# Nanobody binding to an oxygen-regulated invasion protein

The nanobody covers a mostly helical, largely nonpolar surface of an oxygen-regulated invasion protein from Gammaproteobacteria. All structures and binding changes here come from computational prediction, with no laboratory measurement.

Target: MRAHDQHMMSILYAPAGYAHMSHLPQALASGEIDCPKLRNLWFLRQGKLSHLPPAWQSDNETLLQMLSCWHLIPETAHLIGGYLMRSHLLKRAALLMSDPRLLAFISLPMPHRIALDPGDQNSMATTSCGLAFILSQFPGLPQALRQRLLLSFPAGMSIEPLPAGKTLNHINLLRMALTYAKHYY

Starting nanobody: QVQLVESGGRLVQTGGSLRLSCAASGDVSRIVLSGWFRQAPGKEREFVAAIRVSSGSTYYADSVAGRFTISRDNAKNTVALQMNSLKPEDTAIYYCAAIVRQEGYLMKRYWGQGTQVTVSS

In silico complex, binder last:
């Protein structure tokens, strides 16, 4: 995928299509007439969003899958965080009864286990844990894409780095979560 | 598909007891969790209790723990909620819910139509 592909241009220059509303001042968040163009301009300028170098391109299959499913990244992060925290979540029937897709994902017969200990957290912790995981899978991610990825999540969300630990099949969790979110969405 | 039908909702006095029942029909062998939610006027639907079909483990919201008991009759595919020491705050429409395993490793939540419980002073 190249920096000038139509889909990439939408991600880079039309953040109103995916950004979390908590980044907007109240007047812009209300959904007034002709708001998408003004919201895009506000994000680009107020967020000081970097440009992607024109020569940038990638053939990383998982990055391409994530870029093609850009609108699903918040749900993907939630599923990943829920999976990483699953030993604590399986005891919390209120959450699982309220979120059947999360229950389904953490119950999948995974061929491997990821040994992470993100600690006890509420539902916000699943999303931040999942986002930290996603970021850890792309250490060379351009700043332009990193900034826009963060726009998809609530403003001011704390993102703690995951404990050091690279295990085989880390990237497969992201691929499975993206695929799974697509089936529900 | 699963269809859920609640029964047993009525008017009771404070301190009284009431038993709700939920009959499940359809693809009931694929139910993994069953439970109850409630919705008071002007409030969001909230979790009350759940039972895991495979283990029989039960779970309760803090507001009802010690007063309510959820149980399941596997032979009849019914789930019951025994409500004791009722308070006016328990007044709500009570909804049966079930999480059902679908094709493709998916799950879907089914709702009953609800049964009214009113606790008078």
């Amino acid at each position: 995928m190249r920096a000038h592909d139509q889909h990439m241009m939408s991600i880079l220059y039309a953040p109103a299509g995916y950004a979390h509303m908590s980044h907007l001042p109240q007047a812009l968040a209300s959904g007034e007439i002709d708001c998408p163009k003004l919201r895009n301009l506000w994000f680009l300028r107020q967020g000081k969003l970097s440009h992607l170098p024109p020569a940038w391109q990638s053939d990383n299959e998982t990055l391409l899958q994530m870029l093609s499913c850009w609108h699903l990244i918040p749900e993907t992060a939630h599923l990943i965080g829920g999976y990483l925290m699953r030993s604590h979540l399986l005891k919390r029937a209120a959450l699982l009864m309220s979120d059947p897709r999360l229950l389904a994902f953490i119950s999948l017969p995974m061929p491997h286990r990821i040994a992470l200990d993100p600690g006890d957290q509420n539902s916000m912790a699943t999303t931040s844990c999942g986002l930290a995981f996603i970021l850890s899978q792309f250490p060379g991610l351009p700043q332009a894409l990193r900034q826009r990825l963060l726009l998809s999540f609530p403003a001011g969300m704390s993102i703690e780095p995951l404990p050091a630990g690279k295990t085989l099949n880390h990237i497969n969790l992201l691929r499975m979560a993206l695929t799974y979110a697509k089936h529900y969405y | 598909q699963v269809q859920l039908v609640e029964s047993g909702g009525r008017l009771v006095q404070t301190g009284g007891s009431l038993r709700l029942s939920c009959a499940a029909s359809g693809d009931v062998s694929r139910i993994v969790l069953s439970g109850w939610f409630r919705q008071a006027p002007g409030k969001e639907r909230e979790f009350v209790a759940a039972i895991r079909v495979s283990s029989g483990s039960t779970y309760y919201a803090d507001s009802v723990a010690g007063r309510f008991t959820i149980s399941r009759d596997n032979a009849k595919n019914t789930v019951a909620l025994q409500m004791n020491s009722l308070k006016p705050e328990d007044t709500a429409i009570y909804y049966c819910a079930a999480i059902v395993r679908q094709e493709g490793y998916l799950m879907k939540r089914y709702w009953g139509q609800g049964t009214q419980v009113t606790v008078s002073s």

Nanobody numbering is sequential rather than by an antibody scheme. Each step mutates the incumbent, the best design so far, and is compared with it.

## CDR2 and the edges of the site

Step 1 combines G35N and Y59L. G35 in CDR1 grazes target M97, while Y59 in CDR2 rests against target K91 and A93. The pair is predicted to be strongly deleterious. No reliable binding pose emerges, and neither mutation can be blamed separately.

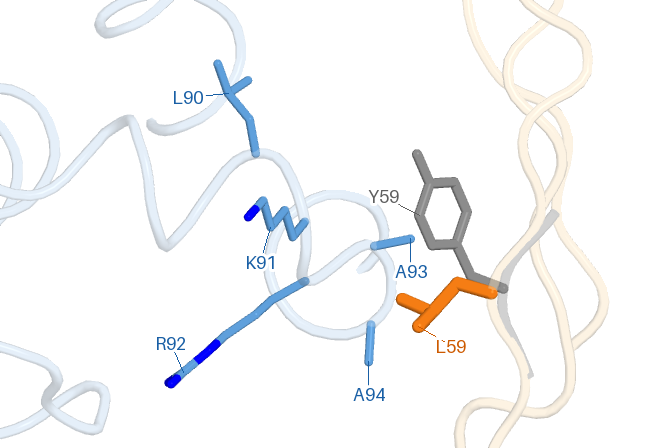
Y59L laid onto the earlier design's pose near target K91 to A94, with the old side chain gray, the new one orange and target residues blue. Here and below, any dashes link polar atoms that lie close in one sampled model; the text goes by what most predictions agree on, which may be fewer bonds.

Step 2 replaces the same tyrosine with Y59D and adds G104M at a CDR3 position with no steady target contact. The calculation favors this variant, which becomes the incumbent. D59 hydrogen-bonds to the backbone of target A93 and A94, whereas M104 only brushes target L108 and P109. Nanobody L33 gains target L96, and CDR3 trades some contacts. Aspartate suits exposed backbone amides at the start of a helix, a plausible source of the gain, though M104 may contribute.

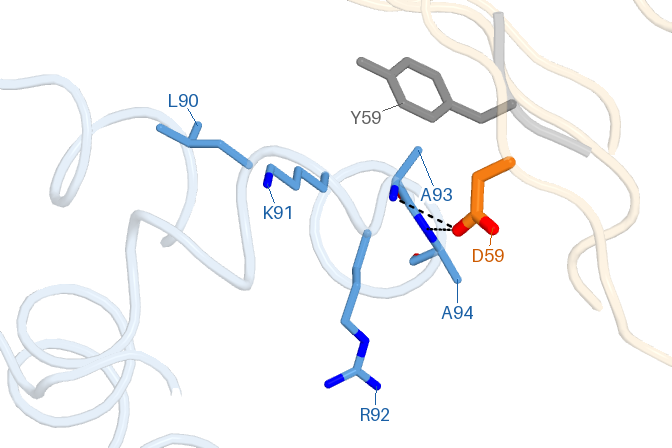
Y59D beside target K91, R92, A93 and A94.

Step 3 tests R52Q in CDR2, where arginine touches target L90 and hydrogen-bonds to its backbone. The mutation is predicted to be neutral, so R52 stays. Glutamine keeps the hydrogen bond without the packing, suggesting that the positive charge is dispensable.

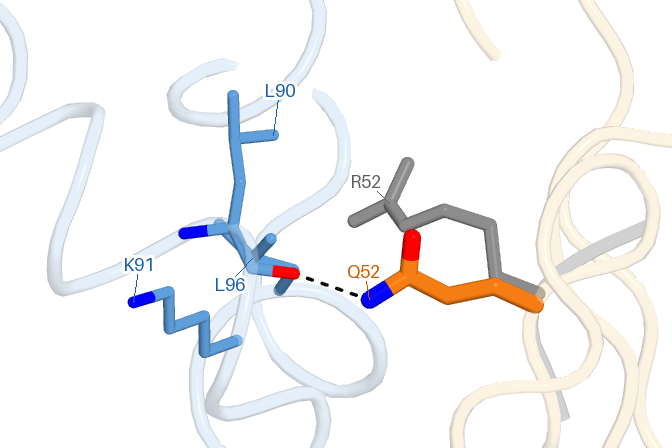
R52Q near target L90, K91 and L96.

Step 4 makes R109W in CDR3, where arginine hydrogen-bonds to the backbone of target M97 and S98. This ranks far worse and is discarded. With no dependable pose to inspect, the likely explanation is that a rigid indole cannot reach those carbonyls as a flexible, positive side chain does.

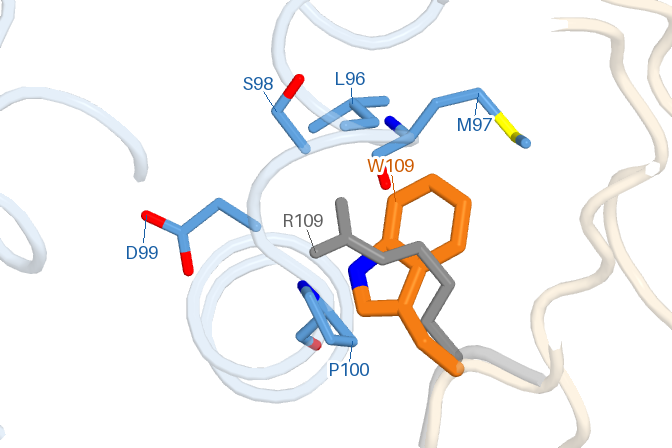
R109W laid onto the earlier design's pose near target M97, S98 and P100.

Step 5 pairs R52W, at the contact with target L90, with E103T, at a CDR3 position that makes no lasting contact. Together they are predicted to strengthen binding, and both carry forward. W52 retains the backbone hydrogen bond and lies against target L90, L96 and L103, while nanobody L33 picks up target A93. T103 stays off the target. An aromatic ring covering these leucines probably explains the gain, although the mutations are not separated.

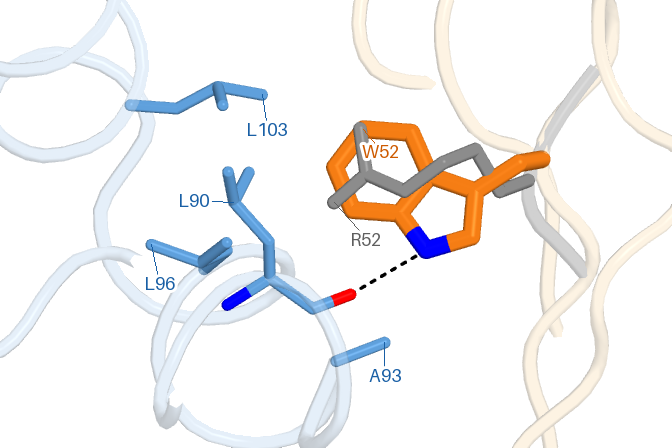
R52W among target L90, A93, L96 and L103.

## CDR1 and the surface around target M97

Step 6 introduces L33I and G35R. L33 touches target A93, L96 and M97, and G35 lightly meets M97. The calculation strongly disfavors the pair, and the incumbent stands. No credible pose results. Arginine may not fit where glycine sits, but the branched isoleucine could also be responsible.

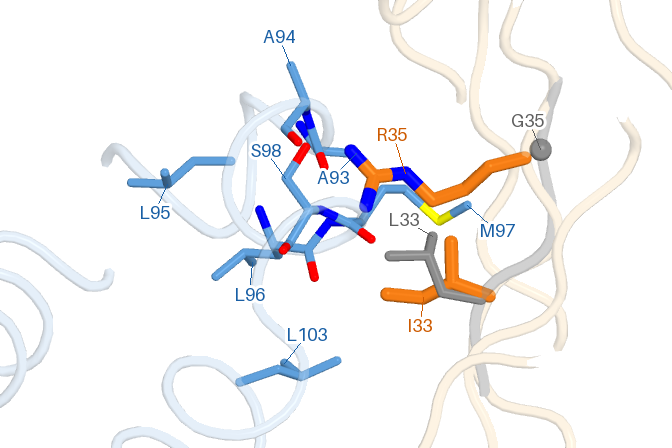
L33I and G35R laid onto the earlier design's pose near target A93, L96 and M97.

Step 7 makes V32I, where valine just reaches target L103. Predicted binding is essentially unchanged, and V32 is retained. Isoleucine makes fuller contact with L103, but nanobody L33 loses target L96, so the effects may cancel.

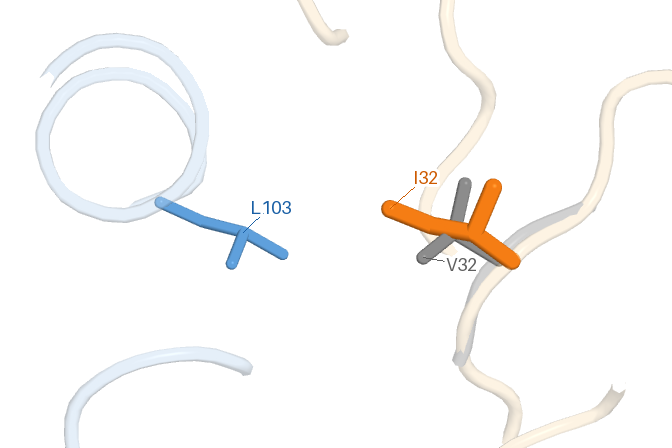
V32I next to target L103.

Step 8 combines L33W and W52L, at positions that share target L96 and between them also cover L90, A93, M97 and L103. The variant is predicted to diminish binding and is dropped. W33 touches A93 and M97 but misses L96, while L52 has no steady contact. Moving the large ring to position 33 apparently does not make up for removing it from 52.

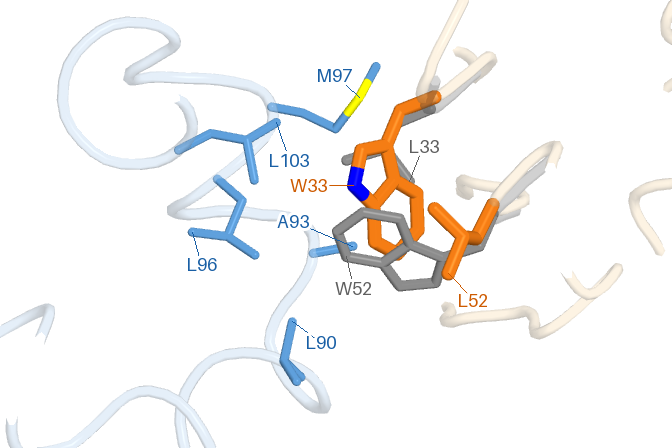
L33W and W52L with target L90, A93, L96, M97 and L103.

Step 9 tries L33R alone, again replacing the leucine against target A93, L96 and M97. It ranks worse, leaving the incumbent in place. R33 keeps A93 and M97, but both it and nanobody W52 lose L96. A long, charged side chain probably crowds this nonpolar patch.

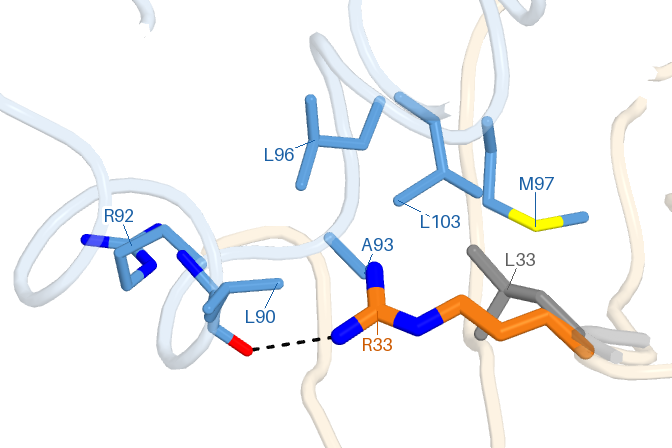
L33R near target A93, L96 and M97.

## CDR3 and the CDR1–CDR2 face

Step 10 makes M107L in CDR3, where methionine lies across target P100, L103 and A104. The calculation shows no clear preference, so M107 remains. Leucine covers the same residues, as expected of a similarly sized nonpolar group.

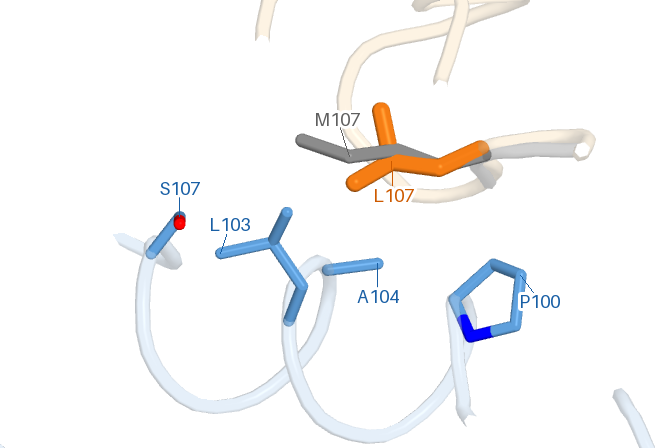
M107L against target P100, L103 and A104.

Step 11 joins D59W with M107E. D59 contacts target R92 and A93, hydrogen-bonding to the A93 backbone, and M107 covers the P100 patch. The pair is predicted to weaken binding sharply and is rejected. The model finds no convincing pose. Losing the backbone acceptor or placing a charge on a nonpolar surface could each account for this.

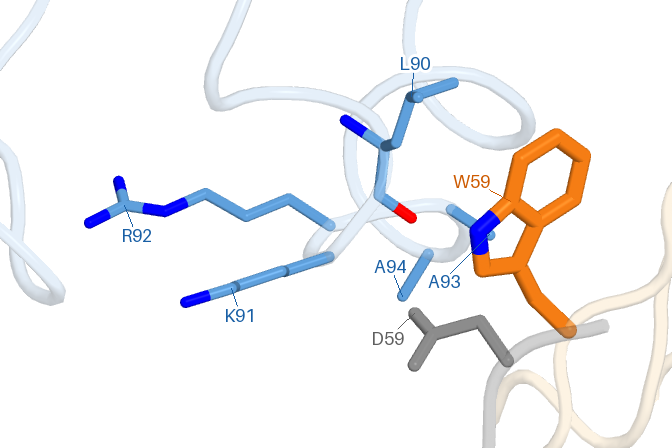
D59W near target K91, R92, A93 and A94.

Step 12 makes L33A, shortening the side chain that touches target A93, L96 and M97. This is predicted to be beneficial and gives a new incumbent. A33 only skims M97, but nanobody W52 gains target A93, D59 gains K91, and framework Y60 forms a backbone hydrogen bond to target R92. Less bulk at 33 seems to let CDR2 settle closer, consistent with the poorer ranking of the variants carrying W33 or R33.

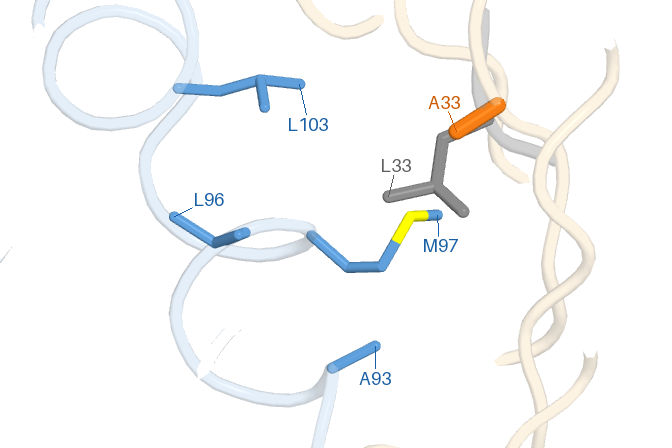
L33A near target A93, L96, M97 and L103.

Step 13 combines M107Y, on the P100 patch, with K108G, where lysine makes only glancing contact with target P100. The variant ranks about level with the incumbent and is not adopted. Y107 touches target P100, L103 and A104, and G108 remains marginal. The patch appears to accept a ring, and the lysine side chain seems to add little.

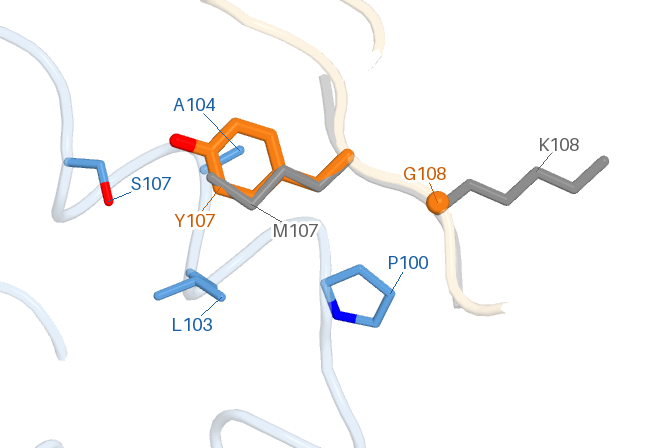
M107Y and K108G near target P100, L103 and A104.

Step 14 pairs M107Y with R109K. M107 covers the same patch, and R109 touches target S98 and hydrogen-bonds to the M97 and S98 backbone. The predicted effect is neutral, and neither mutation is kept. Y107 preserves the methionine's contacts, K109 bonds only to M97, and nanobody M104 settles against target L108. Unlike tryptophan, lysine offers a flexible, positive donor, which may be enough.

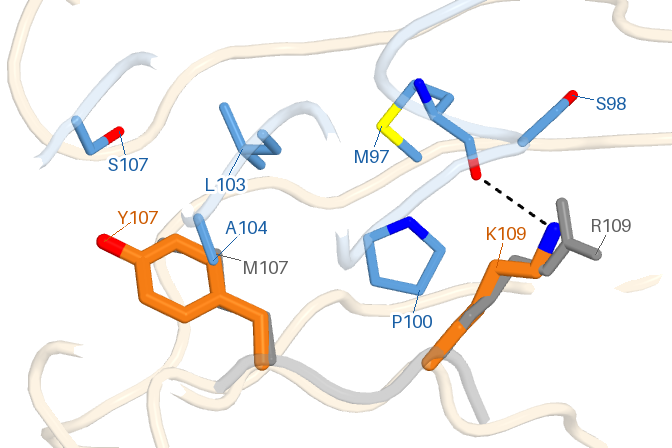
M107Y and R109K with target M97, S98, P100, L103 and A104.

Step 15 tests D59L alone. In the incumbent, D59 touches target K91, forms a salt bridge with R92 and hydrogen-bonds to the A93 backbone. The mutation is predicted to be highly deleterious, so D59 stays. Leucine touches K91 and A93 but makes neither polar bond. Nanobody W52 also loses A93 and its hydrogen bond to L90, and framework F47 loses target M97. The carboxylate therefore appears to help position the neighboring contacts.

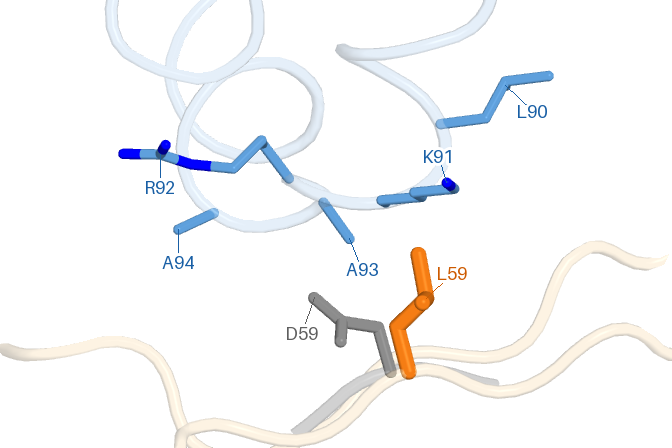
D59L beside target K91, R92 and A93.

## What the target wants

The best design comes from step 12 and carries L33A, R52W, Y59D, E103T and G104M. It ranks far better than the start, with a confidently predicted interface.

Final nanobody: QVQLVESGGRLVQTGGSLRLSCAASGDVSRIVASGWFRQAPGKEREFVAAIWVSSGSTDYADSVAGRFTISRDNAKNTVALQMNSLKPEDTAIYYCAAIVRQTMYLMKRYWGQGTQVTVSS

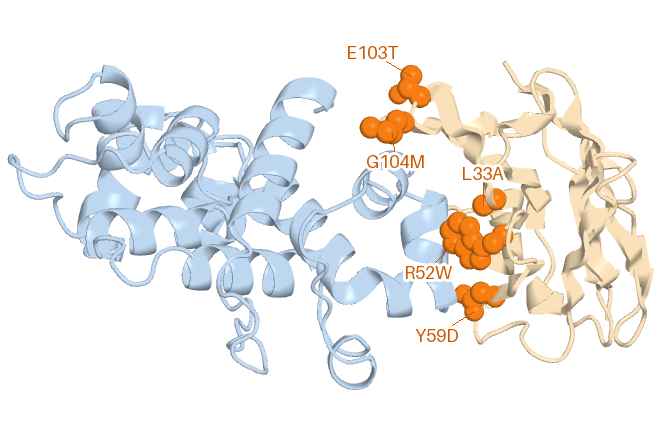
The final complex, with the target pale blue, the nanobody pale orange and side chains that differ from the start as orange spheres.

The predictions favor a nonpolar center with polar contacts at its edges. Nanobody F37, F47, A50 and I99 surround target M97, while Y105 and L106 reach target Y184, though none of these is varied. Tryptophan suits position 52, over target L90, L96 and L103, with a small residue at 33 apparently giving it room. Position 59 favors aspartate, which bonds to the target A93 backbone and joins framework D62 in pairing with target R92. Position 107 accepts methionine, leucine or tyrosine, and 109 accepts arginine or lysine against the target's backbone.

The calculations argue against leucine at 59, tryptophan at 109 and long or bulky side chains at 33. Replacing G35, or introducing W59 or E107, also looks risky, although those mutations appear only in pairs.